# A nanobody against a bacterial aspartyl protease, swap by swap

The starting design is a 121-residue nanobody (VHH) that sits against strands and loops of a bacterial aspartyl protease, using all three CDRs and part of its framework. Every structure and binding outcome here is a computational prediction, not a measurement.

Target sequence: MGLTVLDVEVANPAKPGASEKLHFLIDSGVFFAIVPSPVLERLQIRPQPDTEVRFGLWDGSKILRKKGRALFRYGDRAGMSDVVFGEEGDCVLLSTQTLEALGLRLDPLRRELRPLPTIPAPSAARQARTRRKP

Starting binder: EVQLVESGGRLVRTGGSLRLSCAASGRIYLILEIGWFRQAPGKEREVVAAIRGHNGRTWHADFVKGRFTISRDNAKNTVYLQMNSLKPEDTAVYYCAAGIPSGYYDTEEYWGQGTQVTVSS

Backbone model:
């Protein structure tokens, strides 16, 4: 069991009633989630204007991929994350950004998902415990 | 991370053939391209051939055109360089290398330790 796979729903935040569930490979070192372009297109998720992911190759050519944003759902968890429009042959990946948006982390030793540690927010710590005297 | 281990370099005669192997392991599903570089004594390292990770398309440098062929065995996670019609100028240390995304626009390169190819007159 060397690779961790997770079934996560992808949806358009503007049209959240439609979604597609994908089998994602989880990698804690990946910066973006990668979803096949046809899935994003069916969900009517459009690439962000003037944004691309670019990698130069040794022959002087480039790998170019469009980037957008999508809603991800796993169980009762949901979050927004950047997504790369994957081409044929690209791996379908769930990024660290996406895991954190879902409130999750991958335990590197056990290769298990765990909730992110909960740190009391300052506003949660300041929830009014007003002691008022009549 | 990616680990790369080359093998197959040796002494061959001019006009001979040789096949180099590069076994890849680790986070190989992130490889943008994998291929071969070479460095002759006193010269800068130069790319010889590469395979794109996602679609398997190959590229060969002009100076090896028609003589060298890169290929991949996905079941063994191994990349090969078939070198034919070898010339003394092909004498070099050959390195397997792989490029992996390291940010939005950057790559990180991983390298093997190299294998020596010597072509005698």
């Amino acid at each position: 069991m060397g690779l961790t796979v997770l079934d996560v729903e992808v949806a358009n935040p503007a049209k959240p009633g439609a979604s597609e569930k994908l089998h994602f490979l989880i990698d804690s070192g990946v910066f973006f989630a990668i979803v096949p372009s046809p899935v994003l297109e069916r969900l009517q998720i459009r690439p962000q204007p003037d944004t691309e992911v670019r990698f130069g190759l040794w022959d002087g050519s480039k790998i170019l991929r469009k980037k957008g944003r999508a809603l991800f759902r796993y169980g009762d968890r949901a979050g927004m994350s950047d997504v790369v429009f994957g081409e044929e042959g690209d791996c379908v990946l769930l990024s660290t950004q996406t895991l954190e948006a879902l409130g999750l982390r991958l335990d590197p030793l056990r290769r298990e998902l765990r909730p992110l540690p909960t740190i009391p927010a300052p506003s949660a710590a300041r929830q009014a415990r007003t002691r008022r005297k009549p | 991370e990616v680990q790369l281990v080359e093998s197959g370099g040796r002494l061959v005669r001019t006009g001979g053939s040789l096949r180099l192997s590069c076994a890849a392991s680790g986070r190989i599903y992130l490889i943008l391209e994998i291929g071969w570089f070479r460095q002759a004594p006193g010269k800068e390292r130069e790319v010889v051939a590469a395979i794109r990770g996602h679609n398997g398309r190959t590229w060969h440098a002009d100076f090896v055109k028609g003589r060298f062929t890169i290929s991949r065995d996905n079941a063994k996670n191994t990349v090969y360089l078939q070198m034919n019609s070898l010339k003394p100028e092909d004498t070099a240390v050959y390195y397997c290398a792989a490029g992996i995304p390291s940010g939005y626009y950057d790559t990180e390169e991983y390298w093997g330790q190299g294998t020596q190819v010597t072509v005698s007159s």

Numbering runs sequentially along each chain rather than by an antibody scheme. Target Trp58 lies among binder Glu33, Phe37, Val47, Ala50 and Ala97, and hydrogen-bonds with binder Glu109. Nearby, target Phe55 meets binder Leu32, Pro101 and Thr107. At a second patch, binder Tyr29 rests on target Leu3, Leu25, Cys91 and Leu93 and hydrogen-bonds to target Asp27, which also forms a salt bridge with binder Arg27.

Each mutant is made from the running best and compared with it. All swaps are in the binder.

## Tyr105→His

The CDR3 swap Tyr105→His is predicted to strengthen binding and becomes the running best. Tyrosine lies against target Arg54, whereas the smaller histidine only grazes target Glu52, Arg54 and Phe55. Elsewhere, binder His54 gains contact with target Gly89, and binder Val47 leaves target Trp58. These shifts do not clearly explain the improvement.

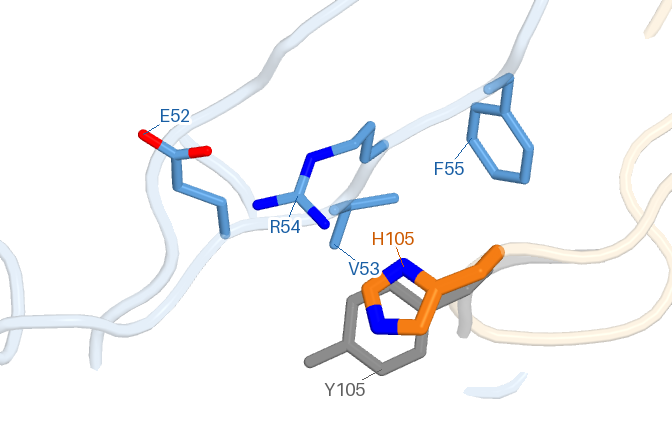
Tyr105→His beside target Glu52, Val53, Arg54 and Phe55, with the old side chain gray, the new one orange and target residues blue. These views use one predicted model apiece and draw its polar contacts as dashes; the discussion ignores those that don't recur across predictions.

## Gly35→Asp

With Gly35→Asp in CDR1, computed binding goes down sharply, so glycine stays. Gly35 sits at the edge of target Trp58, and the mutant cannot be placed reliably on the target. There is probably little room for a side chain here, especially a charged one that would have to shed water.

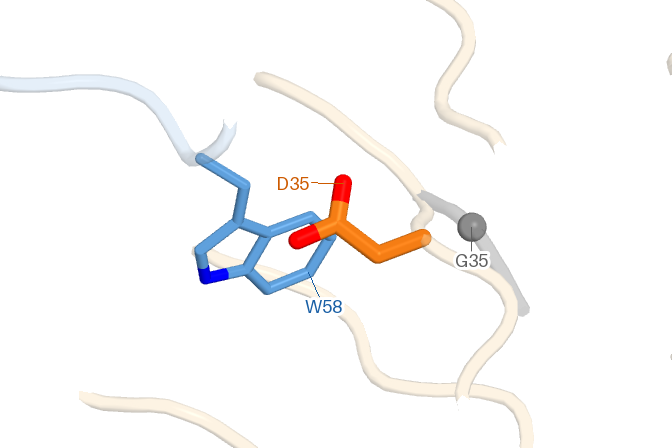
Gly35→Asp, laid onto the earlier design's pose, beside target Trp58.

## His105→Tyr and Asp106→Phe

Pairing His105→Tyr with Asp106→Phe is far inferior by the score, and the pair is dropped. Both CDR3 positions make only glancing contact beforehand, including with target Phe55. The mutant has no dependable bound structure, and those light contacts do not account for so large a loss.

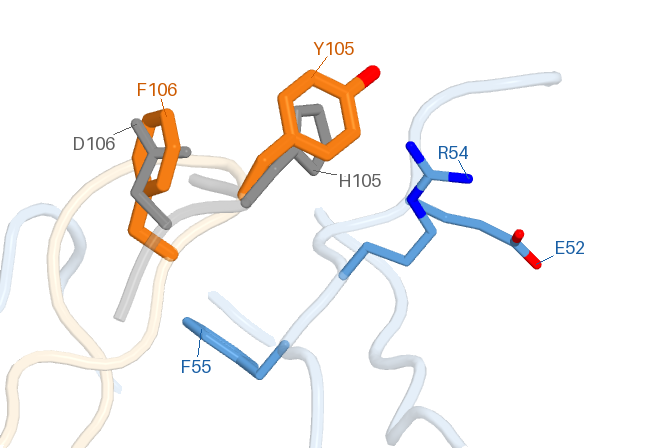
His105→Tyr and Asp106→Phe near target Glu52, Arg54 and Phe55.

## Leu30→Glu

Leu30→Glu in CDR1 is predicted to be severely damaging and is not kept. Leucine makes a nonpolar contact with target Val30, while the mutant's placement is uncertain. A carboxylate probably suits that surface poorly and may also be repelled by nearby target Asp27.

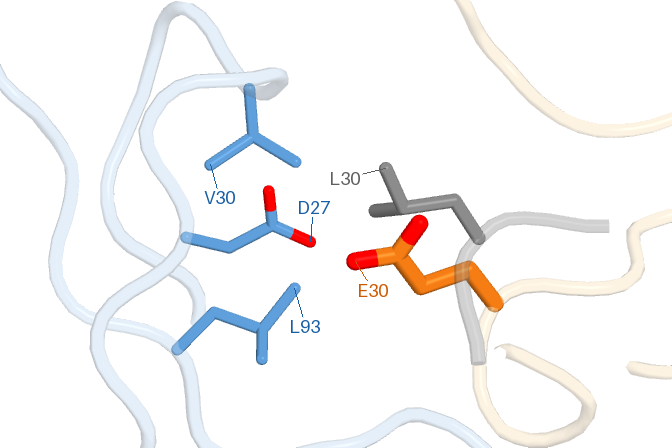
Leu30→Glu with target Asp27, Val30 and Leu93.

## Glu33→Ala

Glu33→Ala is predicted to weaken binding greatly, so glutamate remains. This CDR1 residue lies along target Leu57 and Trp58 and hydrogen-bonds to the Trp58 backbone. With alanine, no convincing complex emerges, suggesting that the position needs enough reach to cover this stretch and a polar group to bond with it.

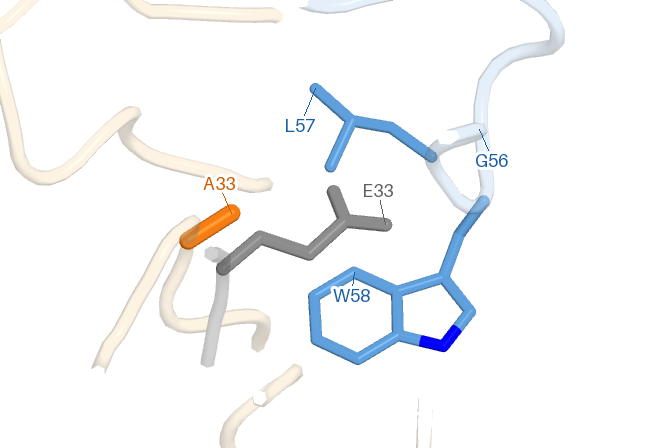
Glu33→Ala beside target Gly56, Leu57 and Trp58.

## Glu33→Asp, Gly103→Leu and Thr107→Asn

Computed binding goes down steeply with Glu33→Asp, Gly103→Leu and Thr107→Asn, and none is kept. The mutant shortens the side chain reaching target Trp58, adds bulk near target Phe31 and Phe55, and replaces the threonine resting on Phe55 with a more polar residue. Its position on the target is unresolved, and any of the swaps could be responsible.

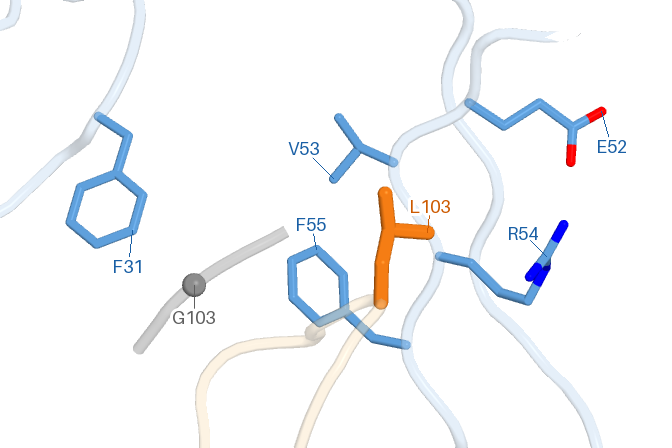
Gly103→Leu, laid onto the earlier design's pose, near target Phe31, Arg54 and Phe55.

## Glu109→Asp

Glu109→Asp in CDR3 is predicted to be tolerated, with no clear gain, so the running best stands. The shorter acid keeps the hydrogen bond to target Trp58 and also nestles against it. Binder His105 gains a hydrogen bond to the backbone of target Arg54 as binder Tyr104 loses one. Either acid appears to serve at position 109.

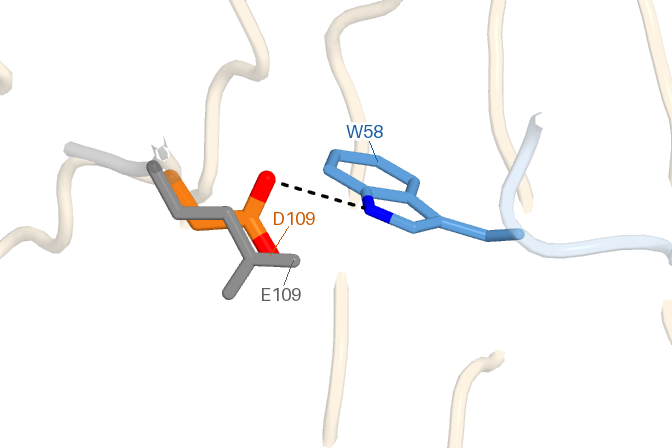
Glu109→Asp beside target Trp58.

## Ala97→Tyr, Gly103→Ile and Asp106→Trp

Together, Ala97→Tyr, Gly103→Ile and Asp106→Trp are predicted to diminish binding greatly and are discarded. Ala97 sits directly against target Trp58, while the other two positions skim target Phe55. All three swaps add bulk, so crowding is plausible, but there is no trustworthy model of the complex to show where.

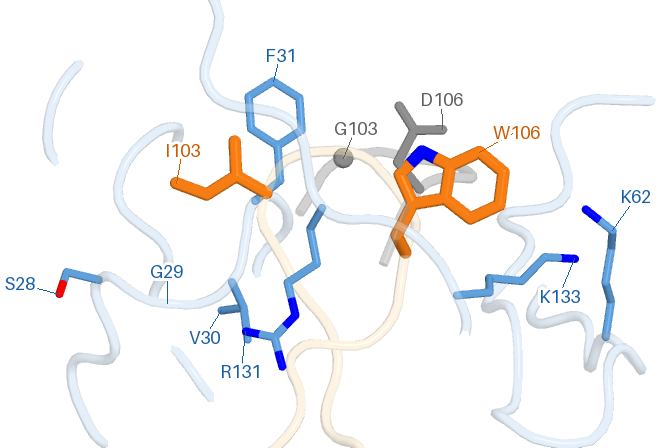
Asp106→Trp and Gly103→Ile with target Ser28, Gly29, Val30, Phe31 and Lys62.

## Tyr29→Arg

Tyr29→Arg in CDR1 is far inferior by the score, and tyrosine is retained. Arginine forms a salt bridge with target Asp27 but gives up the ring's contacts with target Leu3, Cys91 and Leu93. Another new salt bridge, from binder Arg52 to target Asp59, does not rescue it. Covering the hydrophobic patch seems to matter more than pairing charges.

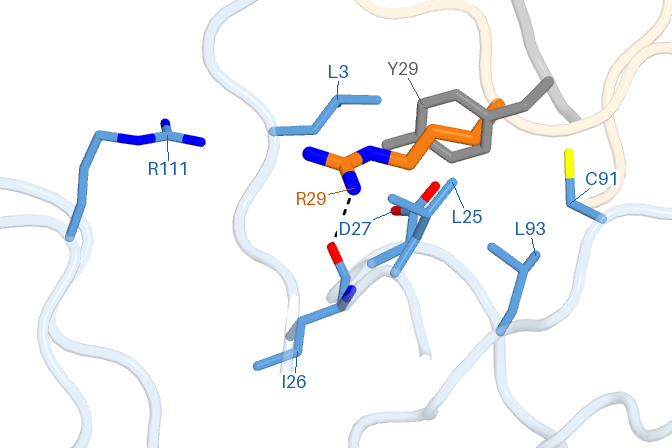
Tyr29→Arg among target Leu3, Leu25, Asp27, Cys91 and Leu93.

## His54→Ser, Tyr104→Pro and Glu109→Asp

Computed binding holds about level with His54→Ser, Tyr104→Pro and Glu109→Asp, leaving the running best unchanged. In CDR2, serine loses histidine's close contact with target Ile63 and Gly89. Proline meets target Phe31 and Phe32 but, lacking an amide hydrogen, does not keep the backbone bond to target Arg54. Added contacts with target Trp58, from binder Asp109, Glu33 and Val47, may offset these losses.

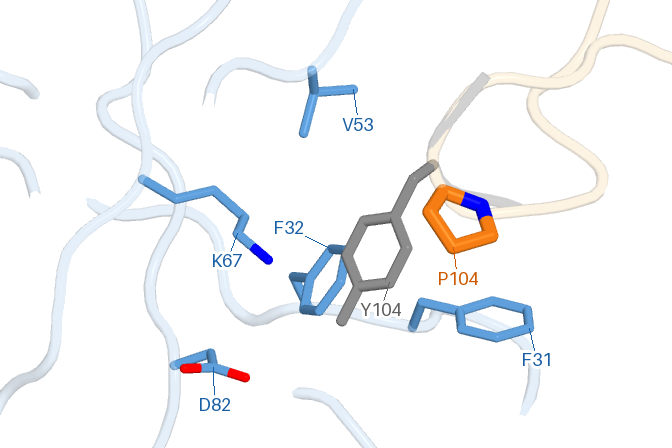
Tyr104→Pro with target Phe31, Phe32, Val53 and Lys67.

## Gly99→Lys, His105→Tyr and Glu109→Asp

The combination of Gly99→Lys, His105→Tyr and Glu109→Asp is predicted to be advantageous, and all three enter the running best. Where glycine hardly reaches target Trp58, lysine lies against both Leu57 and Trp58, plausibly through its long hydrocarbon stem. Asp109 again bonds to and rests on Trp58, while the restored Tyr105 stays peripheral. The lysine contact is an attractive explanation, but no mutant tests it alone.

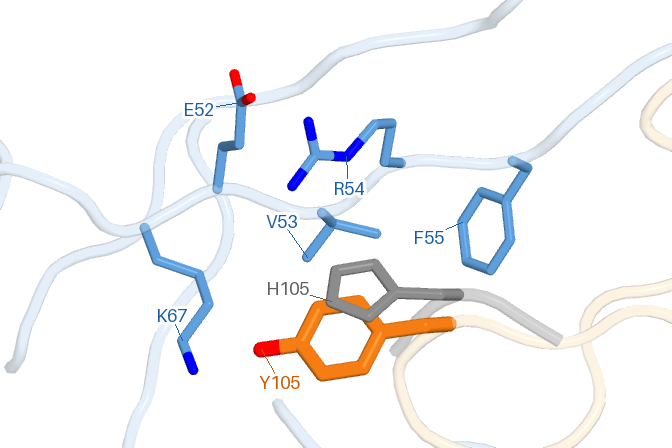
His105→Tyr near target Glu52, Val53, Arg54, Phe55 and Lys67.

## Glu33→His and Asp106→Phe

Glu33→His with Asp106→Phe is about equal by the score and is not adopted. Histidine preserves glutamate's contacts, including the bond to the backbone of target Trp58, and adds target Asp59. Phenylalanine, like aspartate, only brushes target Phe55. Binder Tyr104 gains hydrogen bonds to the target backbone, perhaps balanced by binder Ala50 leaving Trp58 and binder Pro101 leaving Phe55.

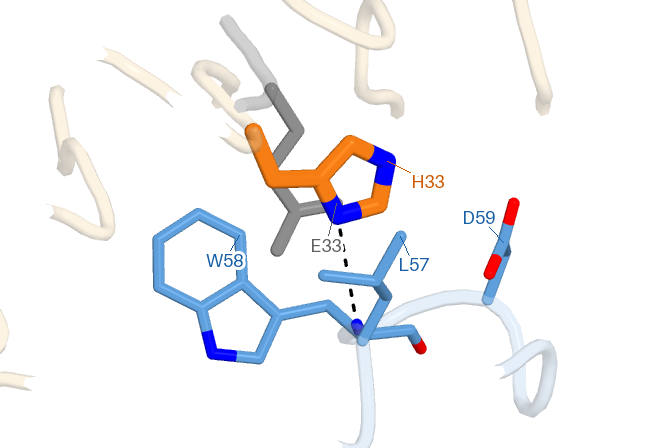
Glu33→His beside target Leu57, Trp58 and Asp59.

## Lys99→Asp, Gly103→Val and Tyr104→Thr

Lys99→Asp, Gly103→Val and Tyr104→Thr are predicted to be highly damaging together and are set aside. No reliable bound arrangement is found. A short acid may fail to cover target Leu57 and Trp58, valine may restrict the loop, and threonine may miss tyrosine's contacts with target Phe31, Phe32 and Gln97. These possibilities cannot be separated.

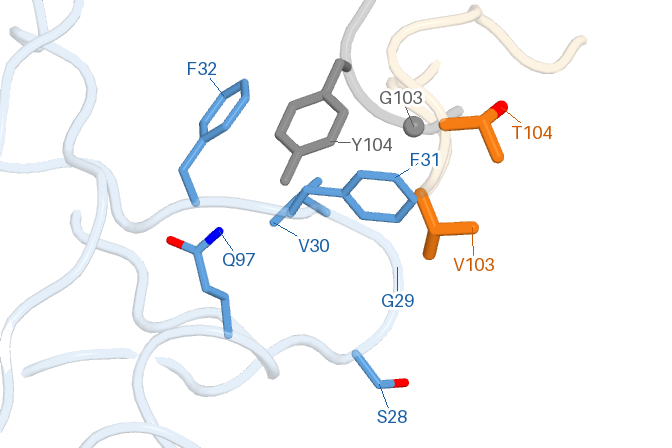
Tyr104→Thr and Gly103→Val, laid onto the earlier design's pose, near target Phe31, Phe32 and Gln97.

## Arg27→Leu and Tyr104→Ile

Computed binding goes far down with Arg27→Leu and Tyr104→Ile, so neither is carried forward. Leucine forfeits the salt bridge to target Asp27. Isoleucine still meets target Phe32 but loses Phe31 and the hydrogen bond to target Gln97. Each swap removes a polar interaction, and either or both could explain the drop.

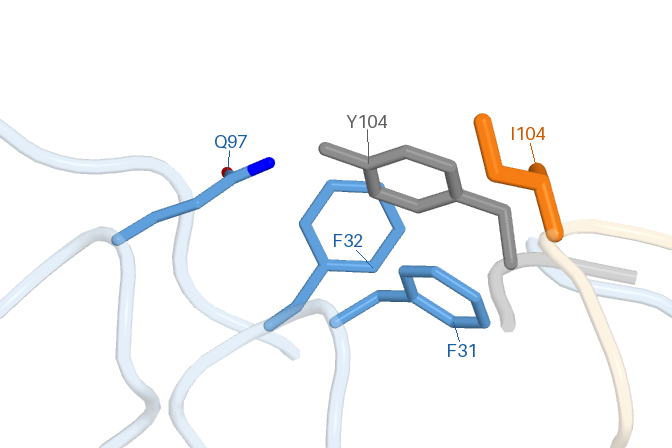
Tyr104→Ile with target Phe31, Phe32 and Gln97.

## Glu33→His and His54→Ser

Glu33→His with His54→Ser is predicted to boost binding and gives a new running best. His33 spans target Leu57, Trp58 and Asp59 and keeps the backbone hydrogen bond. Ser54 stays against target Gly89 and adds a hydrogen bond to target Glu87, a natural partner for a hydroxyl.

Elsewhere, binder Tyr104 engages target Thr51, binder Arg52 shifts its hydrogen bond from target Ser61 to the Lys62 backbone, and binder Tyr29 loses target Leu3. Both swaps appear earlier in neutral combinations, so their value seems to depend on the surrounding sequence.

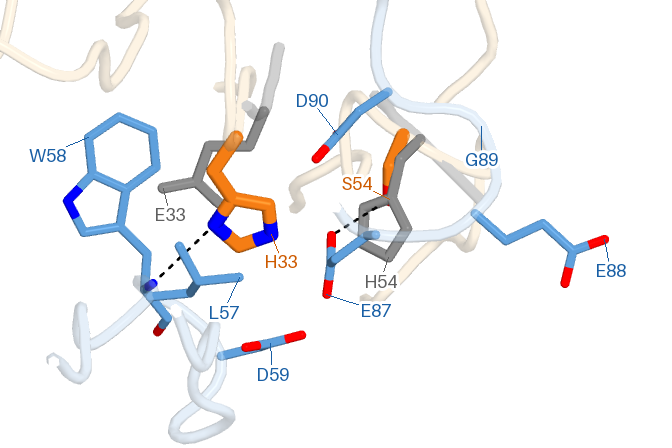
Glu33→His and His54→Ser with target Leu57, Trp58, Asp59, Glu87 and Gly89.

## Tyr29→Trp and Gly53→Ser

The mutant carrying Tyr29→Trp and Gly53→Ser is superior by the score and takes over as the running best. Tryptophan keeps the hydrogen bond to target Asp27 and the contacts with target Leu25, Cys91 and Leu93, and its larger ring recovers Leu3. Position 53 has no lasting target contact before or after. Fuller coverage of the hydrophobic patch may help, though serine could also contribute by shaping CDR2.

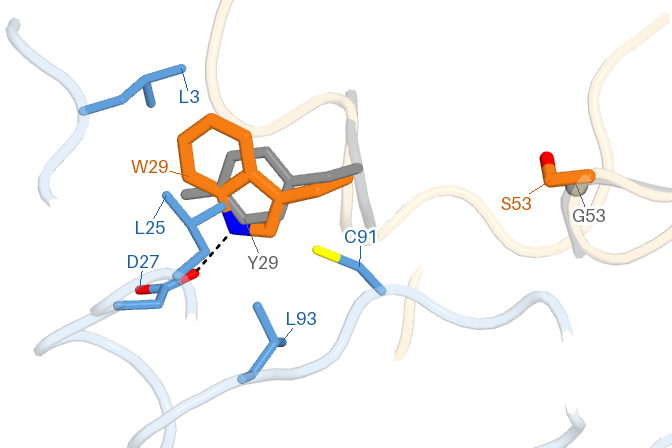
Tyr29→Trp and Gly53→Ser with target Leu3, Leu25, Asp27, Cys91 and Leu93.

## Arg52→Asp, Tyr105→Leu and Asp109→Leu

Arg52→Asp, Tyr105→Leu and Asp109→Leu are predicted to weaken binding drastically and are rejected. In the running best, Arg52 touches target Leu57, bonds to the Lys62 backbone and forms a salt bridge with Glu87. Tyr105 rests on target Val53, and Asp109 on target Trp58. The mutant has no settled placement, and charge reversal near Glu87 is only one possible cause.

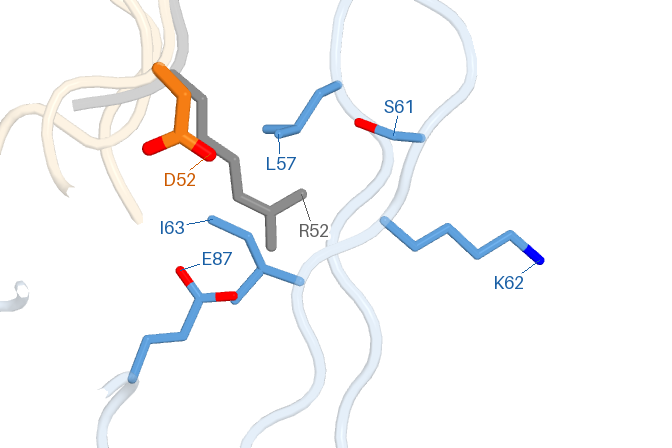
Arg52→Asp, laid onto the earlier design's pose, near target Leu57, Lys62 and Glu87.

## Arg52→Asp and Lys99→Tyr

Arg52→Asp with Lys99→Tyr is far inferior by the score, and the running best stands. Again the complex is uncertain. Aspartate would bring a like charge toward target Glu87, and a rigid ring may not fit where lysine follows target Leu57 and Trp58. Two large losses sharing Arg52→Asp make it suspect, although neither isolates it.

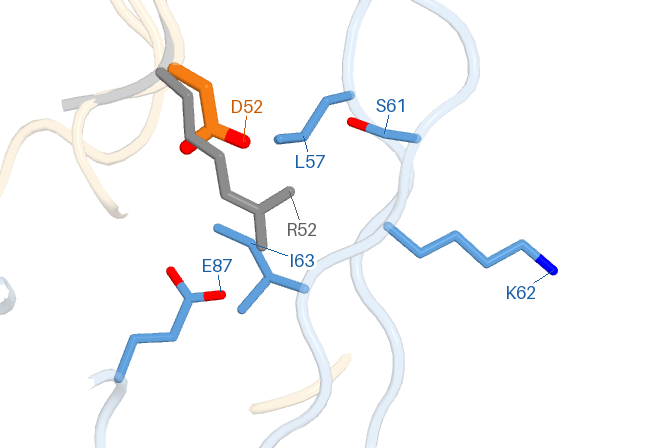
Arg52→Asp, laid onto the earlier design's pose, with target Leu57, Ser61, Lys62, Ile63 and Glu87.

## The resulting design

The best design overall is the one produced by Tyr29→Trp and Gly53→Ser, and it is far superior to the start by the score. It also carries Glu33→His, His54→Ser, Gly99→Lys and Glu109→Asp, with position 105 back to tyrosine. Its interface is predicted with confidence.

Final binder: EVQLVESGGRLVRTGGSLRLSCAASGRIWLILHIGWFRQAPGKEREVVAAIRSSNGRTWHADFVKGRFTISRDNAKNTVYLQMNSLKPEDTAVYYCAAKIPSGYYDTEDYWGQGTQVTVSS

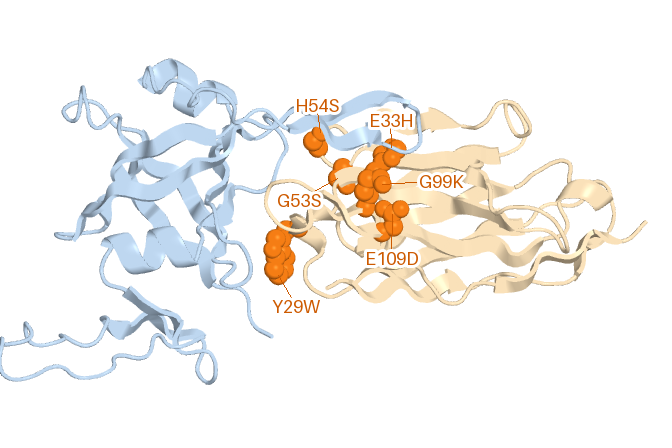
The whole final complex, with the target pale blue, the binder pale orange and side chains that differ from the start as orange spheres.

## What this target wants from a binder

The predictions favor a close fit around target Leu57 and Trp58. Binder position 33 needs reach and a hydrogen bond to the target backbone, which histidine or glutamate supplies. Binder Phe37, Ala97, the long Lys99 and an acid at 109 complete the site, with Leu32 and Thr107 covering neighboring target Phe55.

At the second patch, they favor a large aromatic at binder position 29 that can also hydrogen-bond to target Asp27, supported by binder Arg27. In the best model, binder Arg52 and Ser54 offer target Glu87 a positive charge and a hydroxyl. Binder Tyr104 lies against target Phe32, Val53 and Val84 while bonding to the backbone of target Thr51 and Lys67.

Single swaps argue against acids at binder positions 30 and 35, alanine at 33 and arginine at 29. With less certainty, because the swaps come in groups, the predictions also disfavor bulk at 97 or 103, an acid at 52, and giving up Arg27 or Lys99.